# Shaping a nanobody against a Bacillus DUF2262 protein

The target is a DUF2262 domain-containing protein from Bacillus, possibly a single domain of it. Its site combines an acidic helical stretch, an aromatic loop and neighbouring strands.

Target sequence: SLRTANQLMQEQAKWDSSIKSFAANQLIDLAKDRKEQDESAEKQEELTLNQFISRISLESLHVYPQGEFEVYYHDGDLFWGHVIIVTGNINGSFHDAHIAG

Starting nanobody: QVQLVESGGGLVQPGGSLRLSCAASGSIDSFDQMGWYRQAPGEQRESVASMTSKGRINYADSVKGRFTISRDNAKNTVALQMNSLKPEDTAVYYCHAAEFTRSGYVSYWGQGTQVTVSS

Structure prediction before any mutation:
Amino acid sequence: SLRTANQLMQEQAKWDSSIKSFAANQLIDLAKDRKEQDESAEKQEELTLNQFISRISLESLHVYPQGEFEVYYHDGDLFWGHVIIVTGNINGSFHDAHIAG
Amino acid sequence: QVQLVESGGGLVQPGGSLRLSCAASGSIDSFDQMGWYRQAPGEQRESVASMTSKGRINYADSVKGRFTISRDNAKNTVALQMNSLKPEDTAVYYCHAAEFTRSGYVSYWGQGTQVTVSS
């Protein structure tokens, strides 16, 4: 797990885009749905994947045996201040992206 | 209380097919997201396929082209058609539904149905 954390930190530029892209693909439609439910959003432009990715920011990294990790992102107000959690493995397999809080 | 009931699991040979079904108490249109997760022994639960209330679909890379998620509003079910099954697909498969509100992201889980791919 310490080795996993060190590897992710050493390769952060390579994984950052992949992890955020995974989160965006899993959650962007929920973010769009939130805007429609929360307000009359007829005047607002549709949220794009690039906008999703640019709004979220790394909060913390949690590591587990055998290359498993959990990454927490600040949501950039996409989800009312709830945290975004991505789980995966350093081998490039991502398991899930979800919201908590 | 939301209830999700899976069916359709079983034992199948490599290359075979199974169709999982998930029946929900209450309308499936009320959930913001529904989908399928799986968990093999000793591994973490992973997302397999998901569908939003607007019909957008996402698949895990390992199942793309082999699995198809669908909904049947007349039967109030969400299904997972699993083709070209491999031994690595062996897992307990869980139906999942989510409601997204200001107070949080609330998940509901079924009890799981075993899928075993073995000759």
């Amino acid at each position: 797990s310490l080795r996993t954390a060190n590897q992710l930190m050493q390769e952060q530029a390579k994984w950052d885009s992949s992890i955020k892209s995974f989160a965006a693909n899993q959650l962007i439609d929920l973010a769009k749905d939130r805007k429609e439910q929360d307000e009359s959003a007829e005047k607002q432009e549709e949220l794009t994947l690039n906008q999703f990715i640019s709004r979220i920011s790394l909060e913390s990294l949690h590591v587990y045996p055998q290359g498993e990790f959990e990454v927490y992102y600040h949501d950039g107000d996409l989800f009312w201040g709830h945290v975004i959690i991505v789980t995966g493995n350093i081998n490039g397999s991502f398991h899930d992206a979800h919201i908590a809080g | 209380q939301v209830q999700l009931v899976e069916s359709g699991g079983g034992l199948v040979q490599p290359g075979g097919s199974l169709r999982l079904s998930c029946a929900a108490s209450g309308s499936i249109d009320s959930f913001d997201q529904m989908g399928w997760y799986r968990q093999a022994p000793g591994e973490q639960r992973e997302s397999v396929a998901s569908m939003t209330s607007k019909g957008r679909i996402n698949y895990a890379d390992s199942v793309k082209g082999r699995f198809t998620i669908s909904r049947d509003n007349a039967k109030n079910t969400v299904a997972l058609q699993m083709n070209s099954l491999k031994p690595e697909d062996t897992a307990v498969y869980y139906c999942h539904a989510a409601e997204f509100t200001r107070s949080g992201y609330v998940s509901y889980w079924g009890q799981g149905t075993q899928v075993t791919v073995s000759s």

All structures and outcomes here are predictions, with no affinity measurements behind them. Numbering is sequential along each chain rather than by antibody convention. Each variant is built on and compared with the current lead, initially the starting nanobody, and replaces it only by ranking better.

## The aromatic loop and acidic helix

I57T + F100L ranks better and becomes the current lead. In CDR3, Leu100 keeps the phenylalanine's packing against target Phe79, Trp80 and Ile99 but gives up Arg34. In CDR2, Thr57 grazes target Asp29, where isoleucine had no steady contact. Either substitution could be responsible.

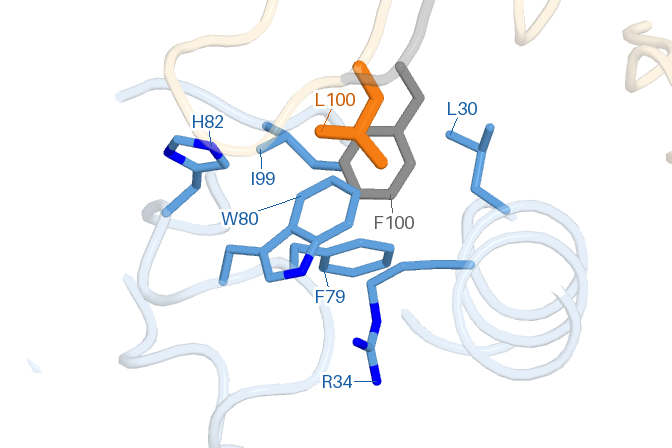
F100L, with the old side chain gray, the new one orange, and target residues including Arg34, Phe79, Trp80 and Ile99 blue. Each close-up shows one of several predicted models, with close polar atoms joined by dashes; the discussion ignores those that don't recur across predictions.

R102F ranks worse. The CDR3 arginine forms a salt bridge with target Asp38 and lies against Trp80, while the variant cannot be placed reliably. Phenylalanine offers a flat surface but no charge, so the missing ion pair is a likely cause.

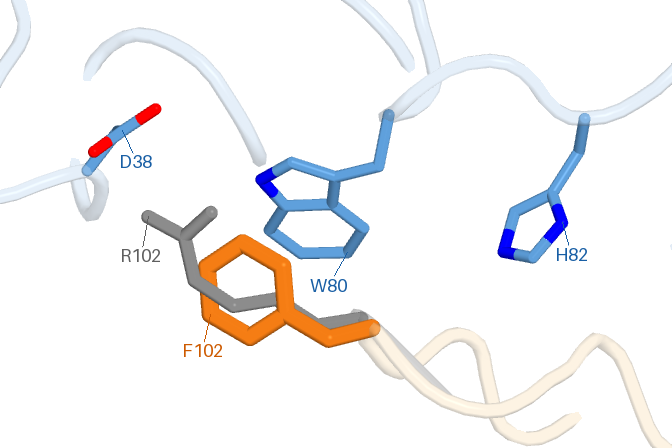
R102F beside target Asp38, Trp80 and His82.

With S103W, the ranking is about the same. Serine and tryptophan both only brush target His82 and Gly101, suggesting that extra bulk at this CDR3 position finds little to rest on.

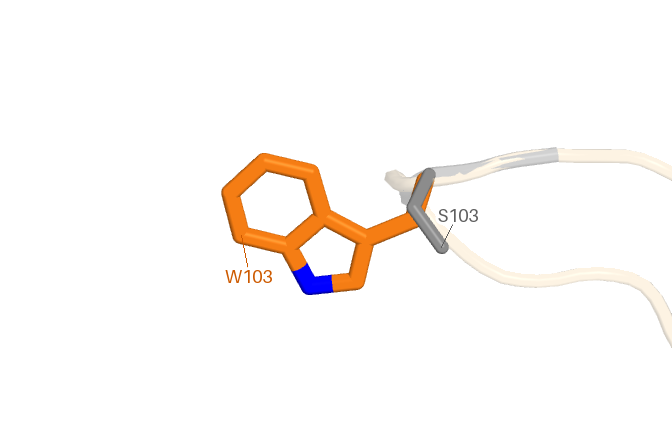
S103W, with no target residue near enough to draw.

K54Y + T57Y ranks worse. In the current lead, Lys54 rests on target Asp33 and pairs with Glu36, while Thr57 is peripheral. The variant's placement is uncertain, but removing a positive charge beside an acidic helix is plausibly costly.

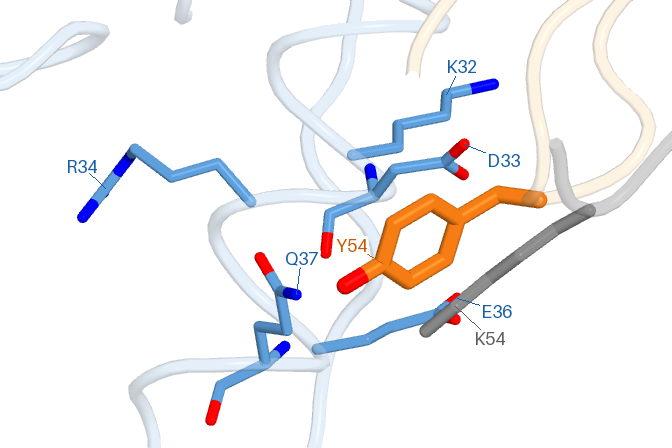
K54Y laid onto the earlier pose, near target Asp33 and Glu36.

D32S + L100W + Y105I ranks about level with the current lead. Trp100 adds target Leu30 and Arg34 to leucine's contacts, and Ile105 reaches target His82 and Ala100 as well as tyrosine's partner, Ile99. CDR1 position 32 skims target Leu30 either way. Broader packing need not improve a design.

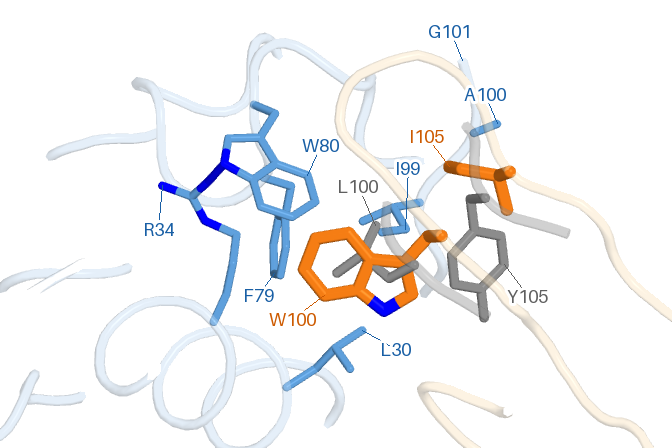
L100W + Y105I among target Leu30, Arg34, Trp80, Ile99 and Ala100.

L100I + R102Y + G104P ranks worse, and no dependable arrangement emerges. Tyrosine cannot reproduce the salt bridge to target Asp38. Isoleucine's branching near target Trp80, or a rigid proline replacing glycine near target His82, could also disturb CDR3.

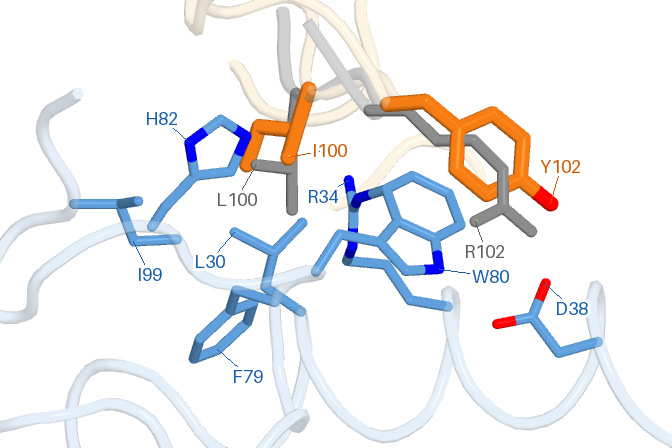
L100I + R102Y near target Asp38, Phe79, Trp80 and Ile99.

## Along the helical face

N58L ranks worse. The CDR2 asparagine lightly touches target Asn25, Gln26 and Asp29, whereas leucine packs against the first two. Binder Arg56 gains a salt bridge to target Asp29, but framework Ser47 loses its hydrogen bond to target Gln26. A hydrophobic group may suit this amide-rich patch poorly.

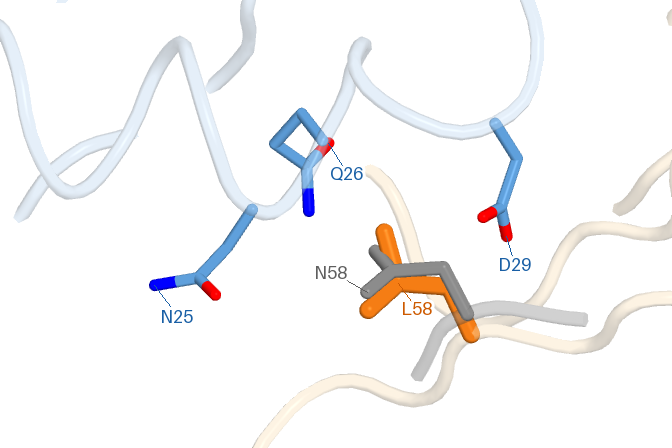
N58L beside target Asn25, Gln26 and Asp29.

T52A leaves the ranking essentially unchanged. Alanine keeps contact with target Asp29 but loses threonine's packing on Leu30 and Asp33 and its hydrogen bond to Asp33. CDR2 neighbours may compensate: Ser53 now bonds to target Asp33, and Arg56 trades a salt bridge with target Glu36 for one with Asp29.

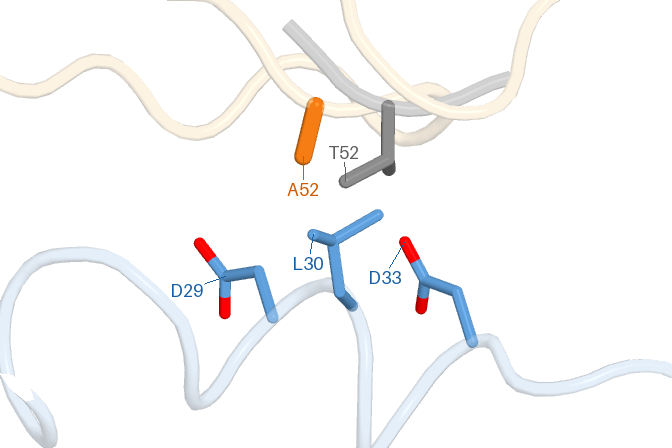
T52A against target Asp29, Leu30 and Asp33.

D32L + R102G ranks far worse, with no trustworthy model of the complex. Binder Asp32 only grazes target Leu30, whereas glycine removes the whole side chain that engages target Asp38 and Trp80. That loss seems the likelier cause, though the pair does not isolate it.

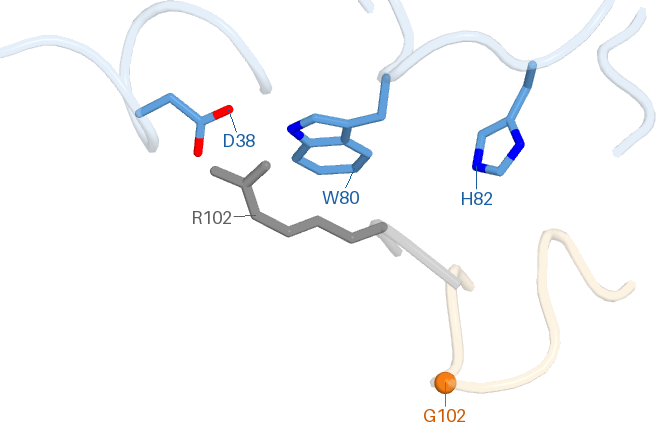
R102G laid onto the earlier pose, with target Asp38, Trp80 and His82.

T52K + K54R also ranks far worse, and its contacts cannot be assigned. Arginine preserves the charge facing target Glu36. Binder Thr52, however, sits close against target Asp29, Leu30 and Asp33, where lysine may be too long despite its complementary charge.

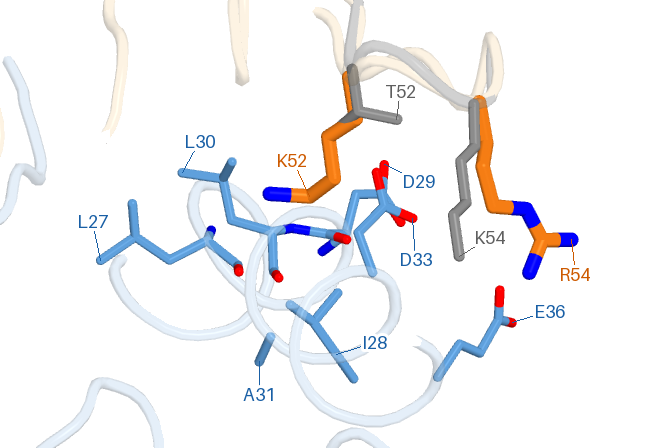
T52K + K54R laid onto the earlier pose, near target Asp29, Leu30, Asp33 and Glu36.

For T52N + R56K, the ranking is far worse and the docking uncertain. The current lead's Arg56 forms salt bridges with target Asp33, Glu36 and Glu46, a network that lysine's compact charged tip may not span. Asparagine may also fit badly where binder Thr52 meets the helix.

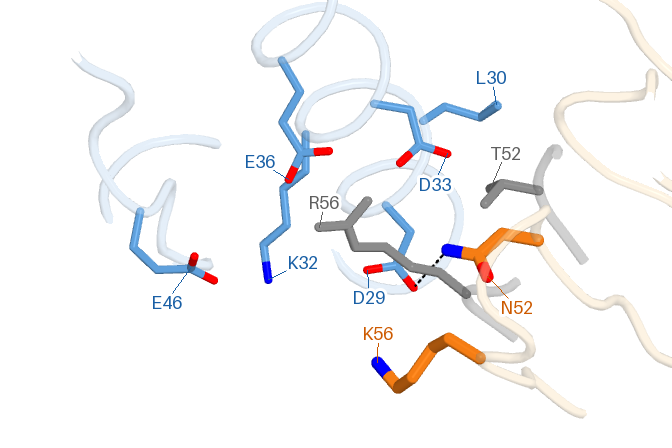
T52N + R56K among target Asp29, Asp33, Glu36 and Glu46.

S53R + K54R + N58H ranks better, and all three substitutions carry forward. Arg53 turns a glancing contact with target Asp33 into a backbone hydrogen bond, and Arg54 adds another while retaining the salt bridge to target Glu36. His58 engages more closely than asparagine, packing on target Asn25 and Gln26 and bonding to the Asn25 backbone. Binder Leu100 also gains target Leu30. No single substitution can be credited, but the tolerance of K54R here points to T52K as the earlier problem.

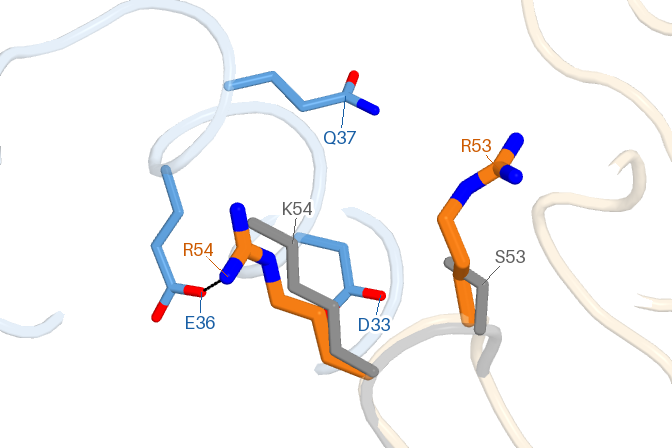
S53R + K54R beside target Asp33, Glu36 and Gln37.

## The rim and the adjoining core

D32F + R54K ranks about the same. Binder Phe32 packs against target Leu30, Arg34 and Phe79, where aspartate made only faint contacts, and Lys54 reproduces arginine's interactions. Nearby contacts reshuffle, with binder Thr52 gaining target Leu30 as binder Leu100 loses it, so gains and losses may cancel.

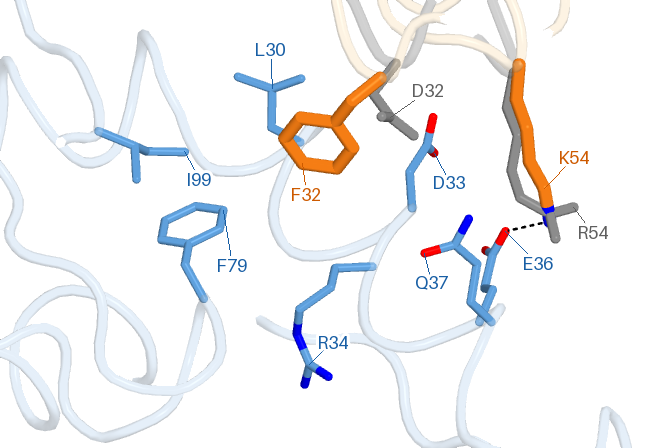
D32F + R54K near target Leu30, Asp33, Arg34, Glu36 and Phe79.

G104E ranks better and joins the current lead. Glutamate, like glycine, only skims target His82 and Gly101, so the contacts do not explain the gain. Reduced CDR3 flexibility is one possibility.

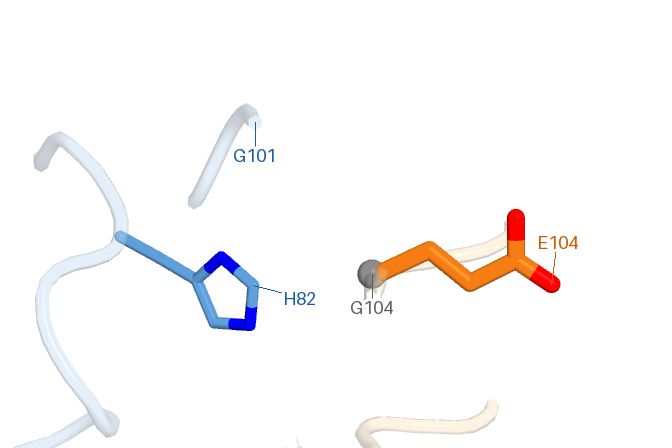
G104E beside target His82 and Gly101.

R53Q makes no clear difference to the ranking, so Arg53 stays. Glutamine keeps the backbone hydrogen bond to target Asp33 and adds a bond to Gln37. A positive charge appears dispensable here.

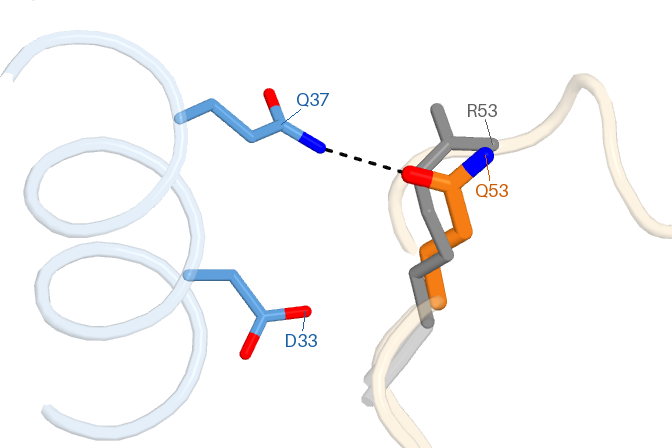
R53Q with target Asp33 and Gln37.

H58T + L100H ranks worse. Thr58 retains target Gln26 but loses histidine's packing and hydrogen bond with Asn25. His100 keeps target Leu30 but loses Phe79 and Trp80, perhaps because a polar ring suits this hydrophobic patch less well. Either loss could matter.

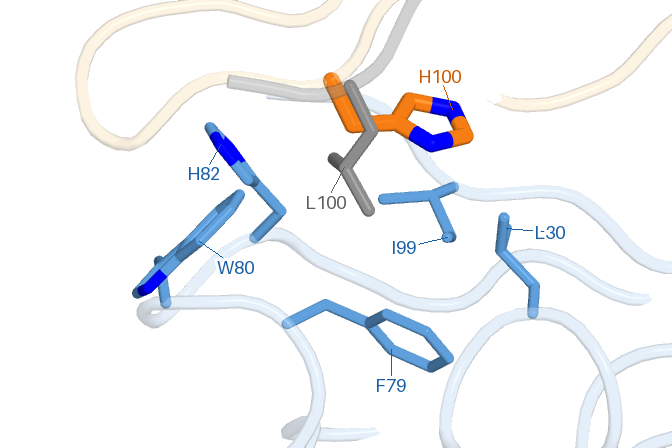
L100H among target Leu30, Phe79 and Trp80.

Q33L ranks better and is kept. The CDR1 glutamine brushes target Gln26 and Leu30, while leucine has no persistent target contact. The interface offers no direct explanation, though packing within the nanobody may change.

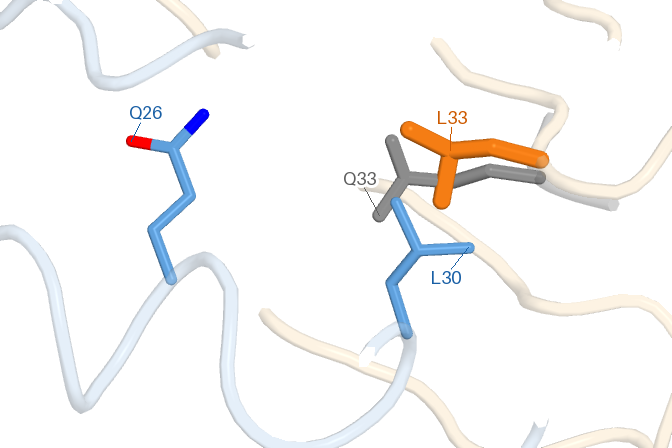
Q33L near target Gln26 and Leu30.

## The whole interface

The best design carries Q33L + S53R + K54R + I57T + N58H + F100L + G104E. It ranks far better than the start, and its interface is predicted with confidence.

Final nanobody: QVQLVESGGGLVQPGGSLRLSCAASGSIDSFDLMGWYRQAPGEQRESVASMTRRGRTHYADSVKGRFTISRDNAKNTVALQMNSLKPEDTAVYYCHAAELTRSEYVSYWGQGTQVTVSS

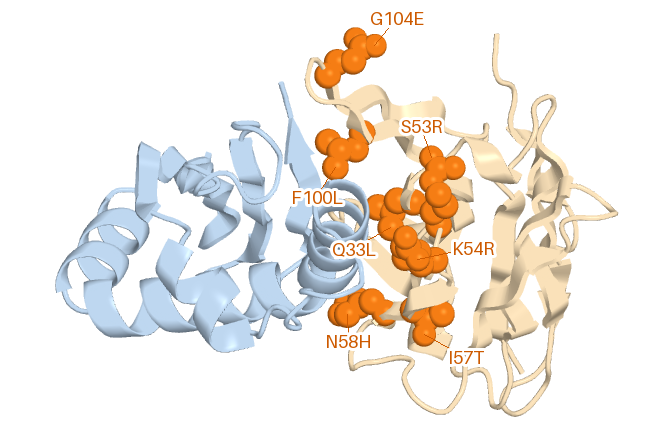
The final complex, with the target pale blue, the binder pale orange and the side chains that differ from the start as orange spheres.

The predictions favor a binder that meets the target's acids with well-placed positive charges: Arg102 for target Asp38, Arg56 for target Asp33 and Glu36, and arginine or lysine at 54 for target Glu36. They also favor a small residue at binder position 52, a hydrophobic one such as leucine at 100 against target Leu30 and Trp80, and probably a side chain at 58 that can both pack and hydrogen bond, as histidine does.

On the strands, binder Tyr37 bonds to target Asp96, binder Ser47 pairs backbones with target His95, and binder Tyr105 covers target Ile99. The two framework positions are never varied, so their tolerance is unknown.

The changes to avoid, on these predictions, are replacing binder Arg102 and putting leucine at 58. Combined substitutions also caution against enlarging position 52, removing the charge at 54, shortening Arg56 or making 100 polar. Extra aromatic bulk brings no clear benefit, whereas binder Leu33 and Glu104 are favored despite making little or no contact with the target.